Fitting a nanobody to a mixed polar and nonpolar surface of DinB

A surface that mixes nonpolar side chains, opposite charges and exposed backbone poses a chemical problem: a binder must cover the greasy parts while leaving polar groups with partners or with access to water. The target here was such a surface on the damage-inducible protein DinB from the Bacteroidota/Chlorobiota group. All structures and binding effects were computed, with a model scoring each interface, and none was measured.

Target sequence: MATEYFSRLYTYDNHVNRQVLAQLRQLGTVGEQSRNVFSHLLQAKKLWMWRMRGEDYRTLIVWPELSWEECELLIEENEQDWTKFIAGLDDVALDHEVAYTNSKGNQFSSPIREILTHVLIHGGYHRGQIASAVRRGGAEPLLTDYIAWTRGEV

Starting nanobody: QVQLQQSGGGLVQAGGSLRLSCAASGRTSRINTMGWFRQAPGKEREFVGGIILGGDYTTYADSVRGRFTISRDDAKATVYLQMNSLKPEDTAVYYCATAFYFALKNFEDYVDIWGQGTQVTVSS

A model of the two together, with the target as the first chain:
Amino acid sequence: MATEYFSRLYTYDNHVNRQVLAQLRQLGTVGEQSRNVFSHLLQAKKLWMWRMRGEDYRTLIVWPELSWEECELLIEENEQDWTKFIAGLDDVALDHEVAYTNSKGNQFSSPIREILTHVLIHGGYHRGQIASAVRRGGAEPLLTDYIAWTRGEV
Amino acid sequence: QVQLQQSGGGLVQAGGSLRLSCAASGRTSRINTMGWFRQAPGKEREFVGGIILGGDYTTYADSVRGRFTISRDDAKATVYLQMNSLKPEDTAVYYCATAFYFALKNFEDYVDIWGQGTQVTVSS
């Protein structure tokens, strides 16, 4: 089932975000340089959940200044919310269109399938930025490749 | 907060029709799934039918398929259950239910708000 495949992908996403949090906290000043990007990665995932649930998502600050402790809590919140969301879907619901407004006030509508995919890709994009910043800071970034995770190596 | 107000129901002869209404108020933008359950005396509550708001996806229990129809009025944040060809075994308390998730699969596990209940009695 397509929804079971998304559930597996979000398990991966949650796992690597925890690993990245742990590394950034350990790296001191090098890790602090990526805290804004990491906070945004987590907050954007919450933003999409609120869009799906009809919450007042326009009150969310998309680039928040989160502490590492707040990041940890947000990882847990996102995991609980997205796990519950995906578990309730059937394949027919993946084509349902969700209406939302971007930060410029423009209205859009997207299928749930595309939103689920976007959240994963967006996470990977920012983890790539973080990996680059870690390397520039003189440390070795974590391996976060999805395929390595499927082999038990991450 | 979201609140539900049910209306309709009552006594009808077998073969007759009734329409139930469920009006949502408060933060209704949070509601993505609505539907009905029913509970006959001495029986467990059972799913009757549900709809994902903003789309065409409806589902019904086999026991009511073809006889019951769910419709909606999005402007009023209201859903309706049209019950035709009623049978004595349709006698139950009918509960409107809402979920904040898109959750027709396993809907009962996702219900966030229940309505107060409306008695439907079908005489033979």

Residues are numbered sequentially along each chain, not by an antibody convention. At the start, the binder's CDR1 met target M52, R53 and E55, and its CDR2 lay against target V92 and H96. CDR3 placed aromatic rings on a stretch that included target K84, F85, G88, V98 and I112. Each variant was made from the running best and compared with it.

The first change was R30E in CDR1, where the arginine formed a salt bridge with target E55 while lying near the like-charged R53. The variant was inferior by the score. The glutamate lost the bridge and put its negative charge beside E55, so an attraction had probably become a repulsion.

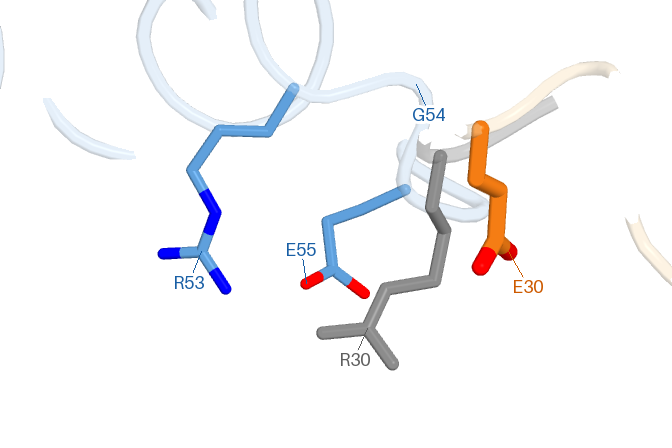
R30E beside target R53, G54 and E55, with the old side chain gray, the new one orange and target residues blue. Each close-up shows one of several predicted models, with close polar atoms joined by dashes; the text follows the consensus of the predictions, so the two can differ.

I52V shortened a CDR2 side chain that rested on target H96. This change was expected to reduce affinity. Valine still touched H96, but with one carbon fewer it may have covered the ring less well.

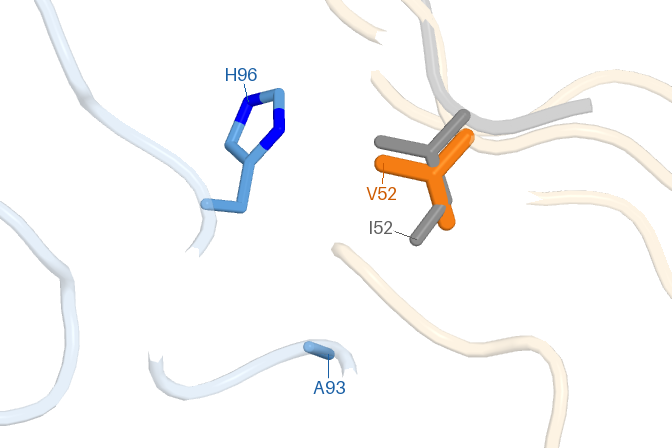
I52V with target A93 and H96.

The next variant combined A103L and Y110S in CDR3. A103 only grazed target G88, whereas Y110 lay against target K84 and G88 and hydrogen-bonded to their backbone. It came out far behind in the prediction, and the model could not place the binder reliably. Serine lacks the reach and surface of tyrosine, and leucine may have been crowded, but the two effects could not be separated.

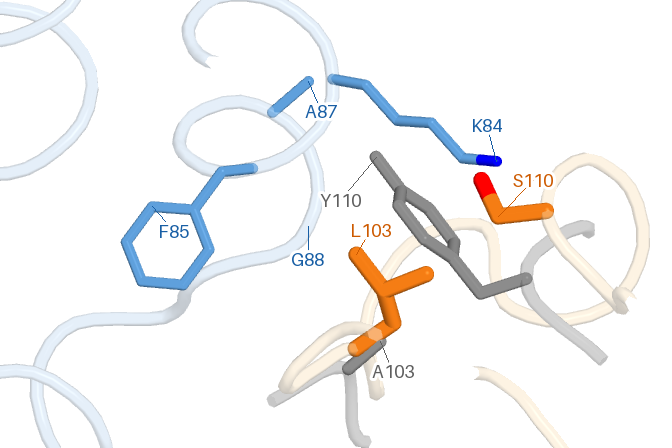
Y110S and A103L with target K84, F85, A87 and G88.

L53S and G55S altered CDR2 positions that each just brushed target H96. The pair was computed to be favorable and became the running best. The serines also only brushed H96, while binder K105 gained a hydrogen bond to the backbone of target L89. Local contacts did not explain the gain, which may have reflected a small shift in how the loops sat.

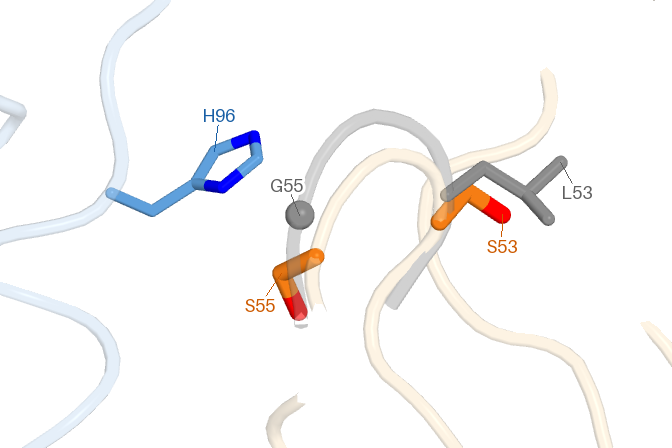
L53S and G55S near target H96.

Y57S was then paired with F100Y. In the running best, Y57 hydrogen-bonded to target D90 and leaned on V92, while F100 had little contact with target R53. By the score, this variant was far inferior. S57 scarcely reached V92 and made no bond to D90, Y100 only skimmed target M52 and R53, and binder R27 lost its salt bridge with target E55. Removal of the Y57 ring and its bond was a plausible cause, though not an isolated one.

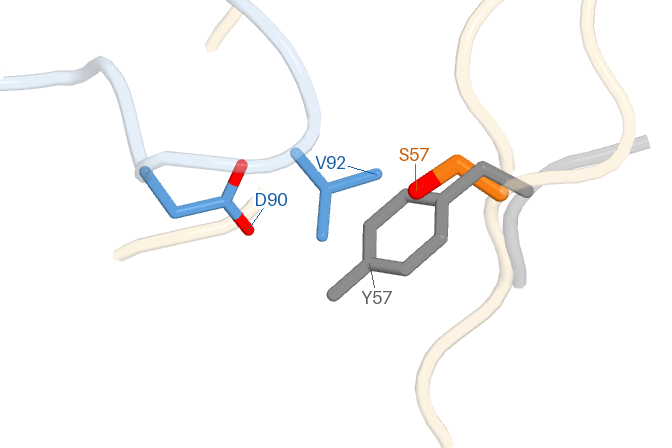
Y57S with target D90 and V92.

N32D replaced a CDR1 amide that hydrogen-bonded to the backbone of target M52. A large reduction in affinity was expected. Aspartate lost that bond, and binder Y57 lost its bond to D90, although the backbone of binder F100 gained one to R53. Asparagine can donate a hydrogen to a backbone carbonyl and charged aspartate cannot, which probably mattered more than the positive R53 nearby.

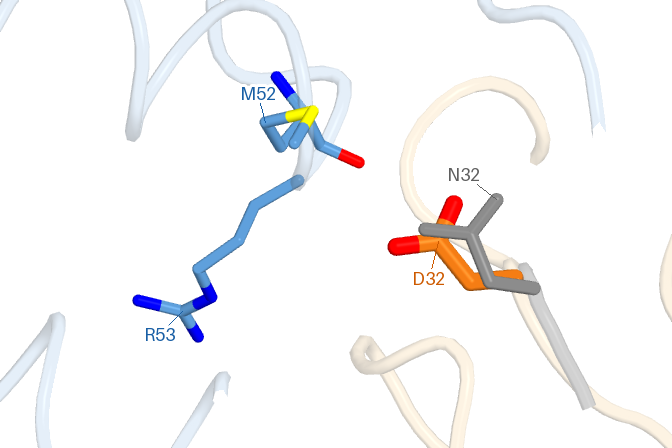
N32D with target M52 and R53.

I52L and L104I exchanged isomers at two binder positions. I52 rested on target H96, and L104 made only glancing contact with target G88. The variant came out ahead in the prediction, and both changes were kept. L52 reached target A93 as well as H96, while I104 lay against D90 and made a backbone-to-backbone hydrogen bond with G88. Binder S53 gained a backbone hydrogen bond to H96, and K105 traded its bond to L89 for one to the G88 backbone. The altered branching apparently seated the loops more closely, though neither change could be credited alone.

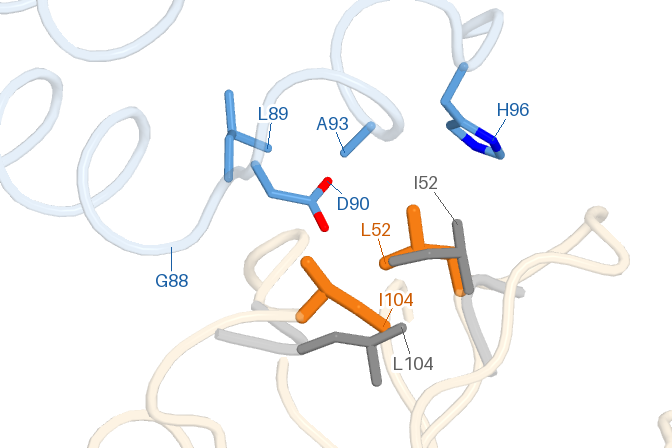
L104I and I52L with target G88, L89, D90, A93 and H96.

F102Y added a hydroxyl to the CDR3 ring that sat among target F85, H96, V98 and I112. The score was essentially unchanged, and the running best kept phenylalanine. Tyrosine touched the same residues, suggesting that the ring did the work and the hydroxyl was merely tolerated.

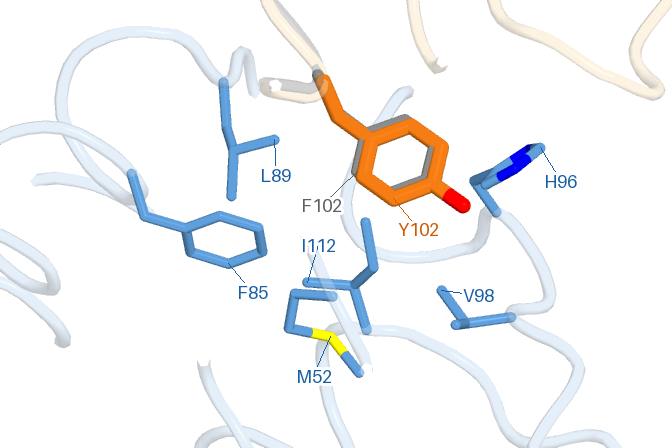
F102Y among target F85, H96, V98 and I112.

R30H came together with Y101S. R30 still formed its salt bridge with target E55, and Y101 lay across target M49, R53, K84 and F85. The combination was computed to be strongly unfavorable, and no dependable binding geometry emerged. Histidine is shorter than arginine and mostly neutral, and serine cannot replace a broad aromatic surface, so either loss could have been responsible.

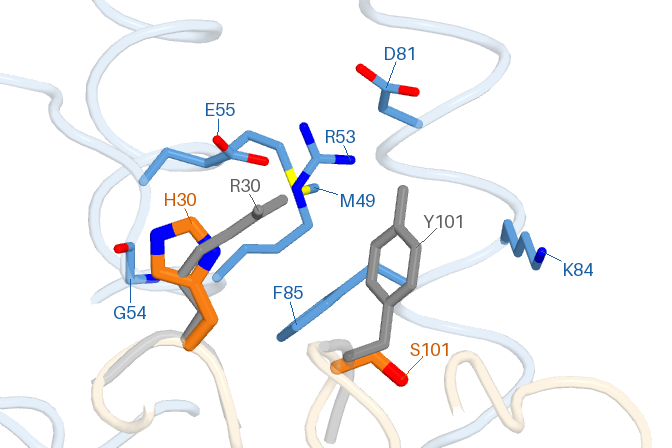
Y101S and R30H with target M49, R53, E55, K84 and F85.

I104Y enlarged the binder residue that touched target D90 and bonded through its backbone to G88. It fell far behind in the prediction. Tyrosine kept both interactions and even added contact with A93, so the contacts did not explain the result. The ring may have been too bulky for the loop's preferred shape.

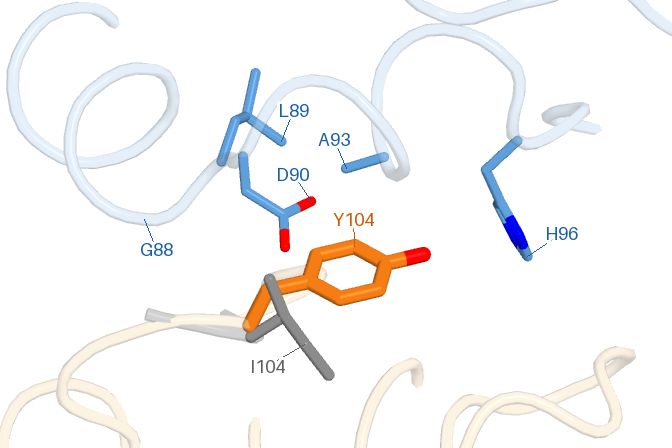
I104Y with target G88, D90 and A93.

R30S and L52V shortened the binder's salt-bridge partner for target E55 and its leucine on target A93 and H96. Affinity was expected to drop sharply. S30 touched G54 but made no bridge, V52 hardly reached H96, and binder F102 lost contact with V98. Both changes may have contributed, in keeping with the earlier single changes at these positions.

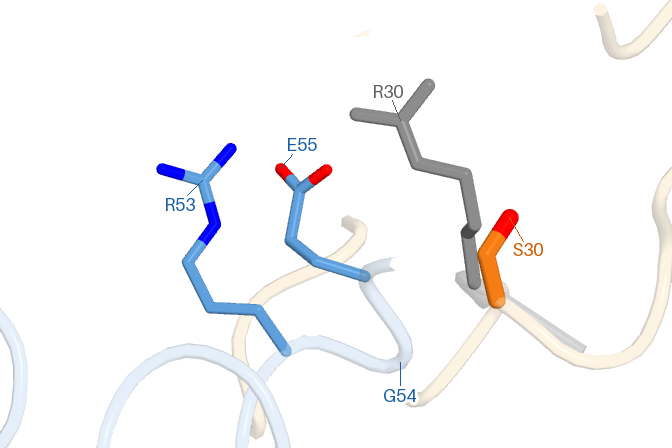
R30S with target R53, G54 and E55.

F100S removed a CDR3 ring that only skimmed target M52 and R53. The variant was superior by the score and became the running best. S100 hydrogen-bonded to R53, binder Y101 now did so too, and binder S29 bonded to the backbone of target G54, although L52 lost contact with A93. A small hydroxyl group probably suited the arginine better than a ring that contributed little packing.

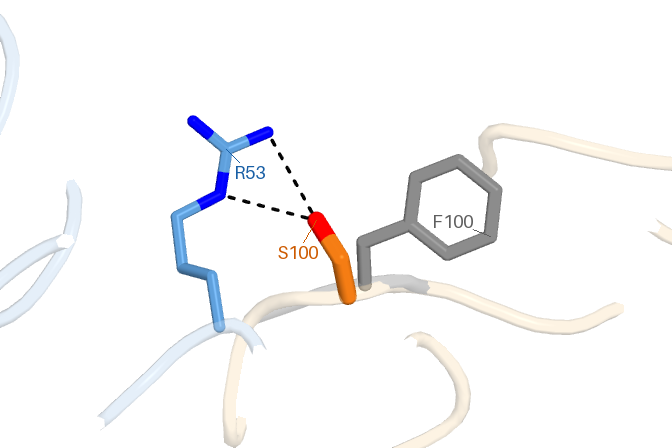
F100S beside target R53.

S55H and S100W enlarged two binder serines, the first barely in contact with target H96 and the second bonded to target R53. This pair was computed to be highly unfavorable, leaving the binder's placement uncertain. Tryptophan removed the hydroxyl and restored bulk beside R53, a likely cost, but the histidine could also have interfered.

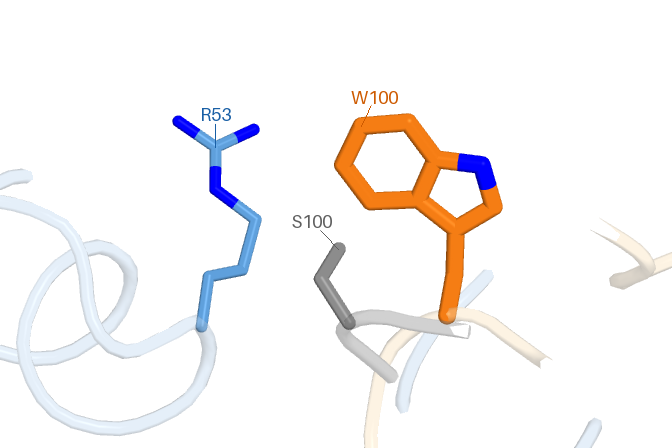
S100W beside target R53.

Another variant joined S53T with Y110R. S53 made a backbone hydrogen bond to target H96, and Y110 still lay on and bonded to target K84 and G88. The prediction put it far behind and gave no trustworthy arrangement of the complex. Arginine replaced a flat ring with a flexible positive group near K84, which may have been repulsive, while the effect of threonine remained unknown.

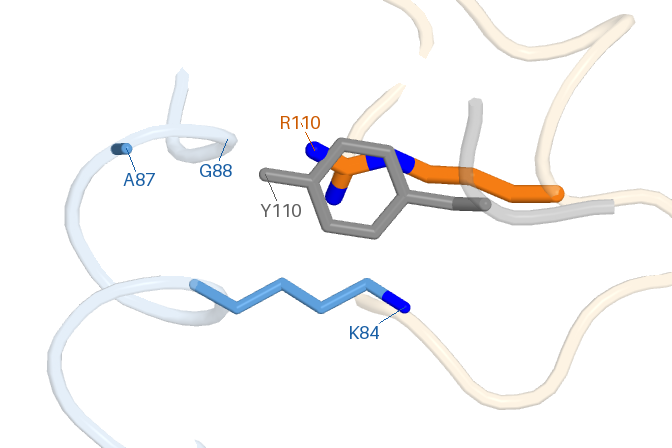
Y110R with target K84, A87 and G88.

S53Y changed only the CDR2 serine with the backbone hydrogen bond to target H96. It was inferior by the score. The bond disappeared, and although binder L52 regained A93, I104 lost its packing on target D90 and K105 its packing on G88 and D90. The large side chain seemed to disturb the seating of the loops while offering little contact itself.

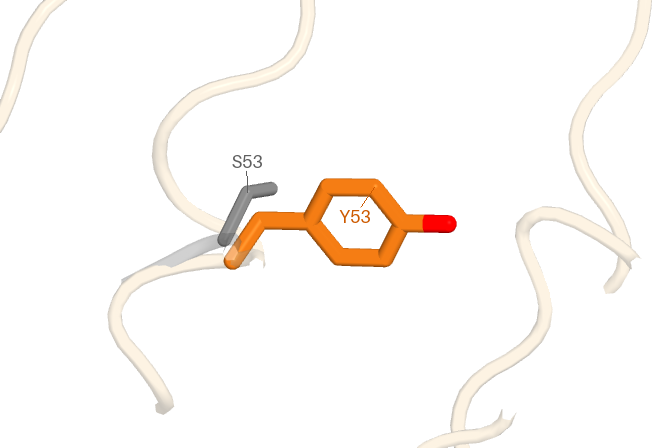
S53Y, with no target residue close enough to be drawn.

F102T and K105Q both lay in CDR3. F102 sat among target F85, H96, V98 and I112, while K105 bonded to the backbone of target G88 and lay along G88, L89 and D90. Together they were expected to reduce affinity greatly. T102 touched only L89, and Q105 kept the backbone bond but packed only against D90. New hydrogen bonds from binder N32 to the R53 backbone and from Y101 to target D81 did not compensate. Uncovering the nonpolar patch was a likely cost, perhaps compounded by losing a positive charge near D90.

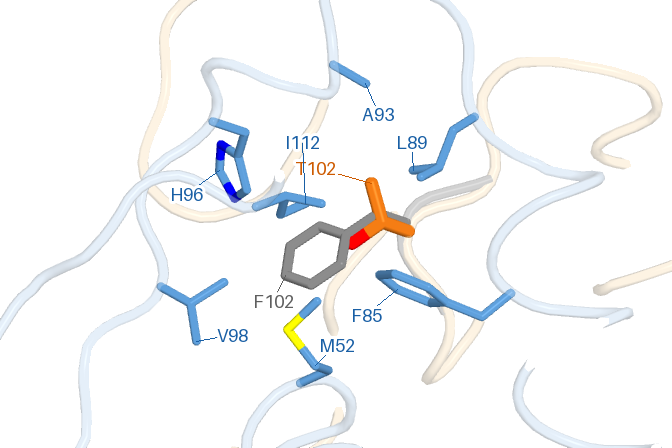
F102T with target F85, L89, H96, V98 and I112.

R27A was combined with Y57F. By this stage R27 only grazed target G54, E55 and D56, while Y57 bonded to target D90 and rested on D90 and V92. The variant came out behind in the prediction. A27 made no stable contact, and F57 kept only V92. Binder I104 lost its hold on G88 and D90, and L52 moved from H96 to A93, while S100 and A103 gained packing on R53 and G88 respectively. The missing tyrosine hydroxyl may have loosened this region, though a role for R27 could not be excluded.

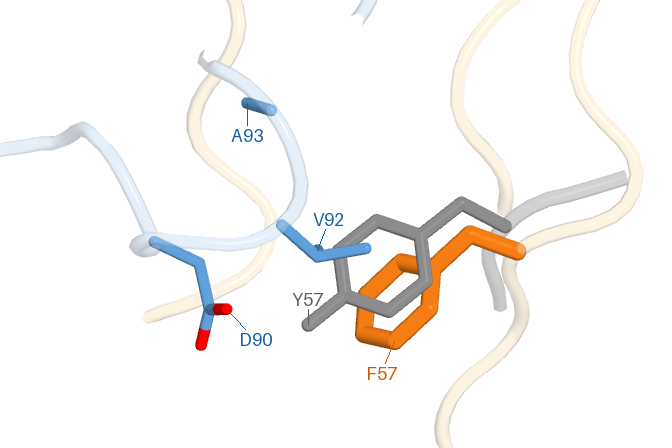
Y57F with target D90, V92 and A93.

The best design overall carried I52L, L53S, G55S, F100S and L104I. It was far superior to the start by the score, and its interface was predicted with confidence.

Final nanobody: QVQLQQSGGGLVQAGGSLRLSCAASGRTSRINTMGWFRQAPGKEREFVGGILSGSDYTTYADSVRGRFTISRDDAKATVYLQMNSLKPEDTAVYYCATASYFAIKNFEDYVDIWGQGTQVTVSS

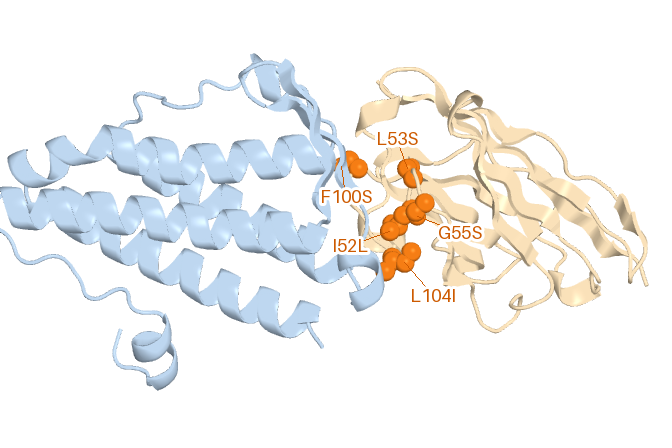
The final complex, with the target pale blue, the binder pale orange and side chains that differ from the start shown as orange spheres.

Around target M52, R53 and E55, the predictions favored matched polar groups on the binder: arginine at 30 for the salt bridge, a hydrogen-bond donor at 32, and a small hydroxyl at 100. They favored an aromatic ring at 102 for the patch around target F85, V98 and I112, with phenylalanine and tyrosine about equal. Variants changing several residues also supported, less directly, tyrosines at 57, 101 and 110, where each combined packing with hydrogen bonding. Leucine at 52 and serine at 53 sat by target H96, while isoleucine at 104 and lysine at 105 held the binder's backbone against target G88. The predictions argued against negative charge at 30 or 32, shortening 52 to valine, stripping the contacting rings, and placing bulky aromatics at 53, 100 or 104.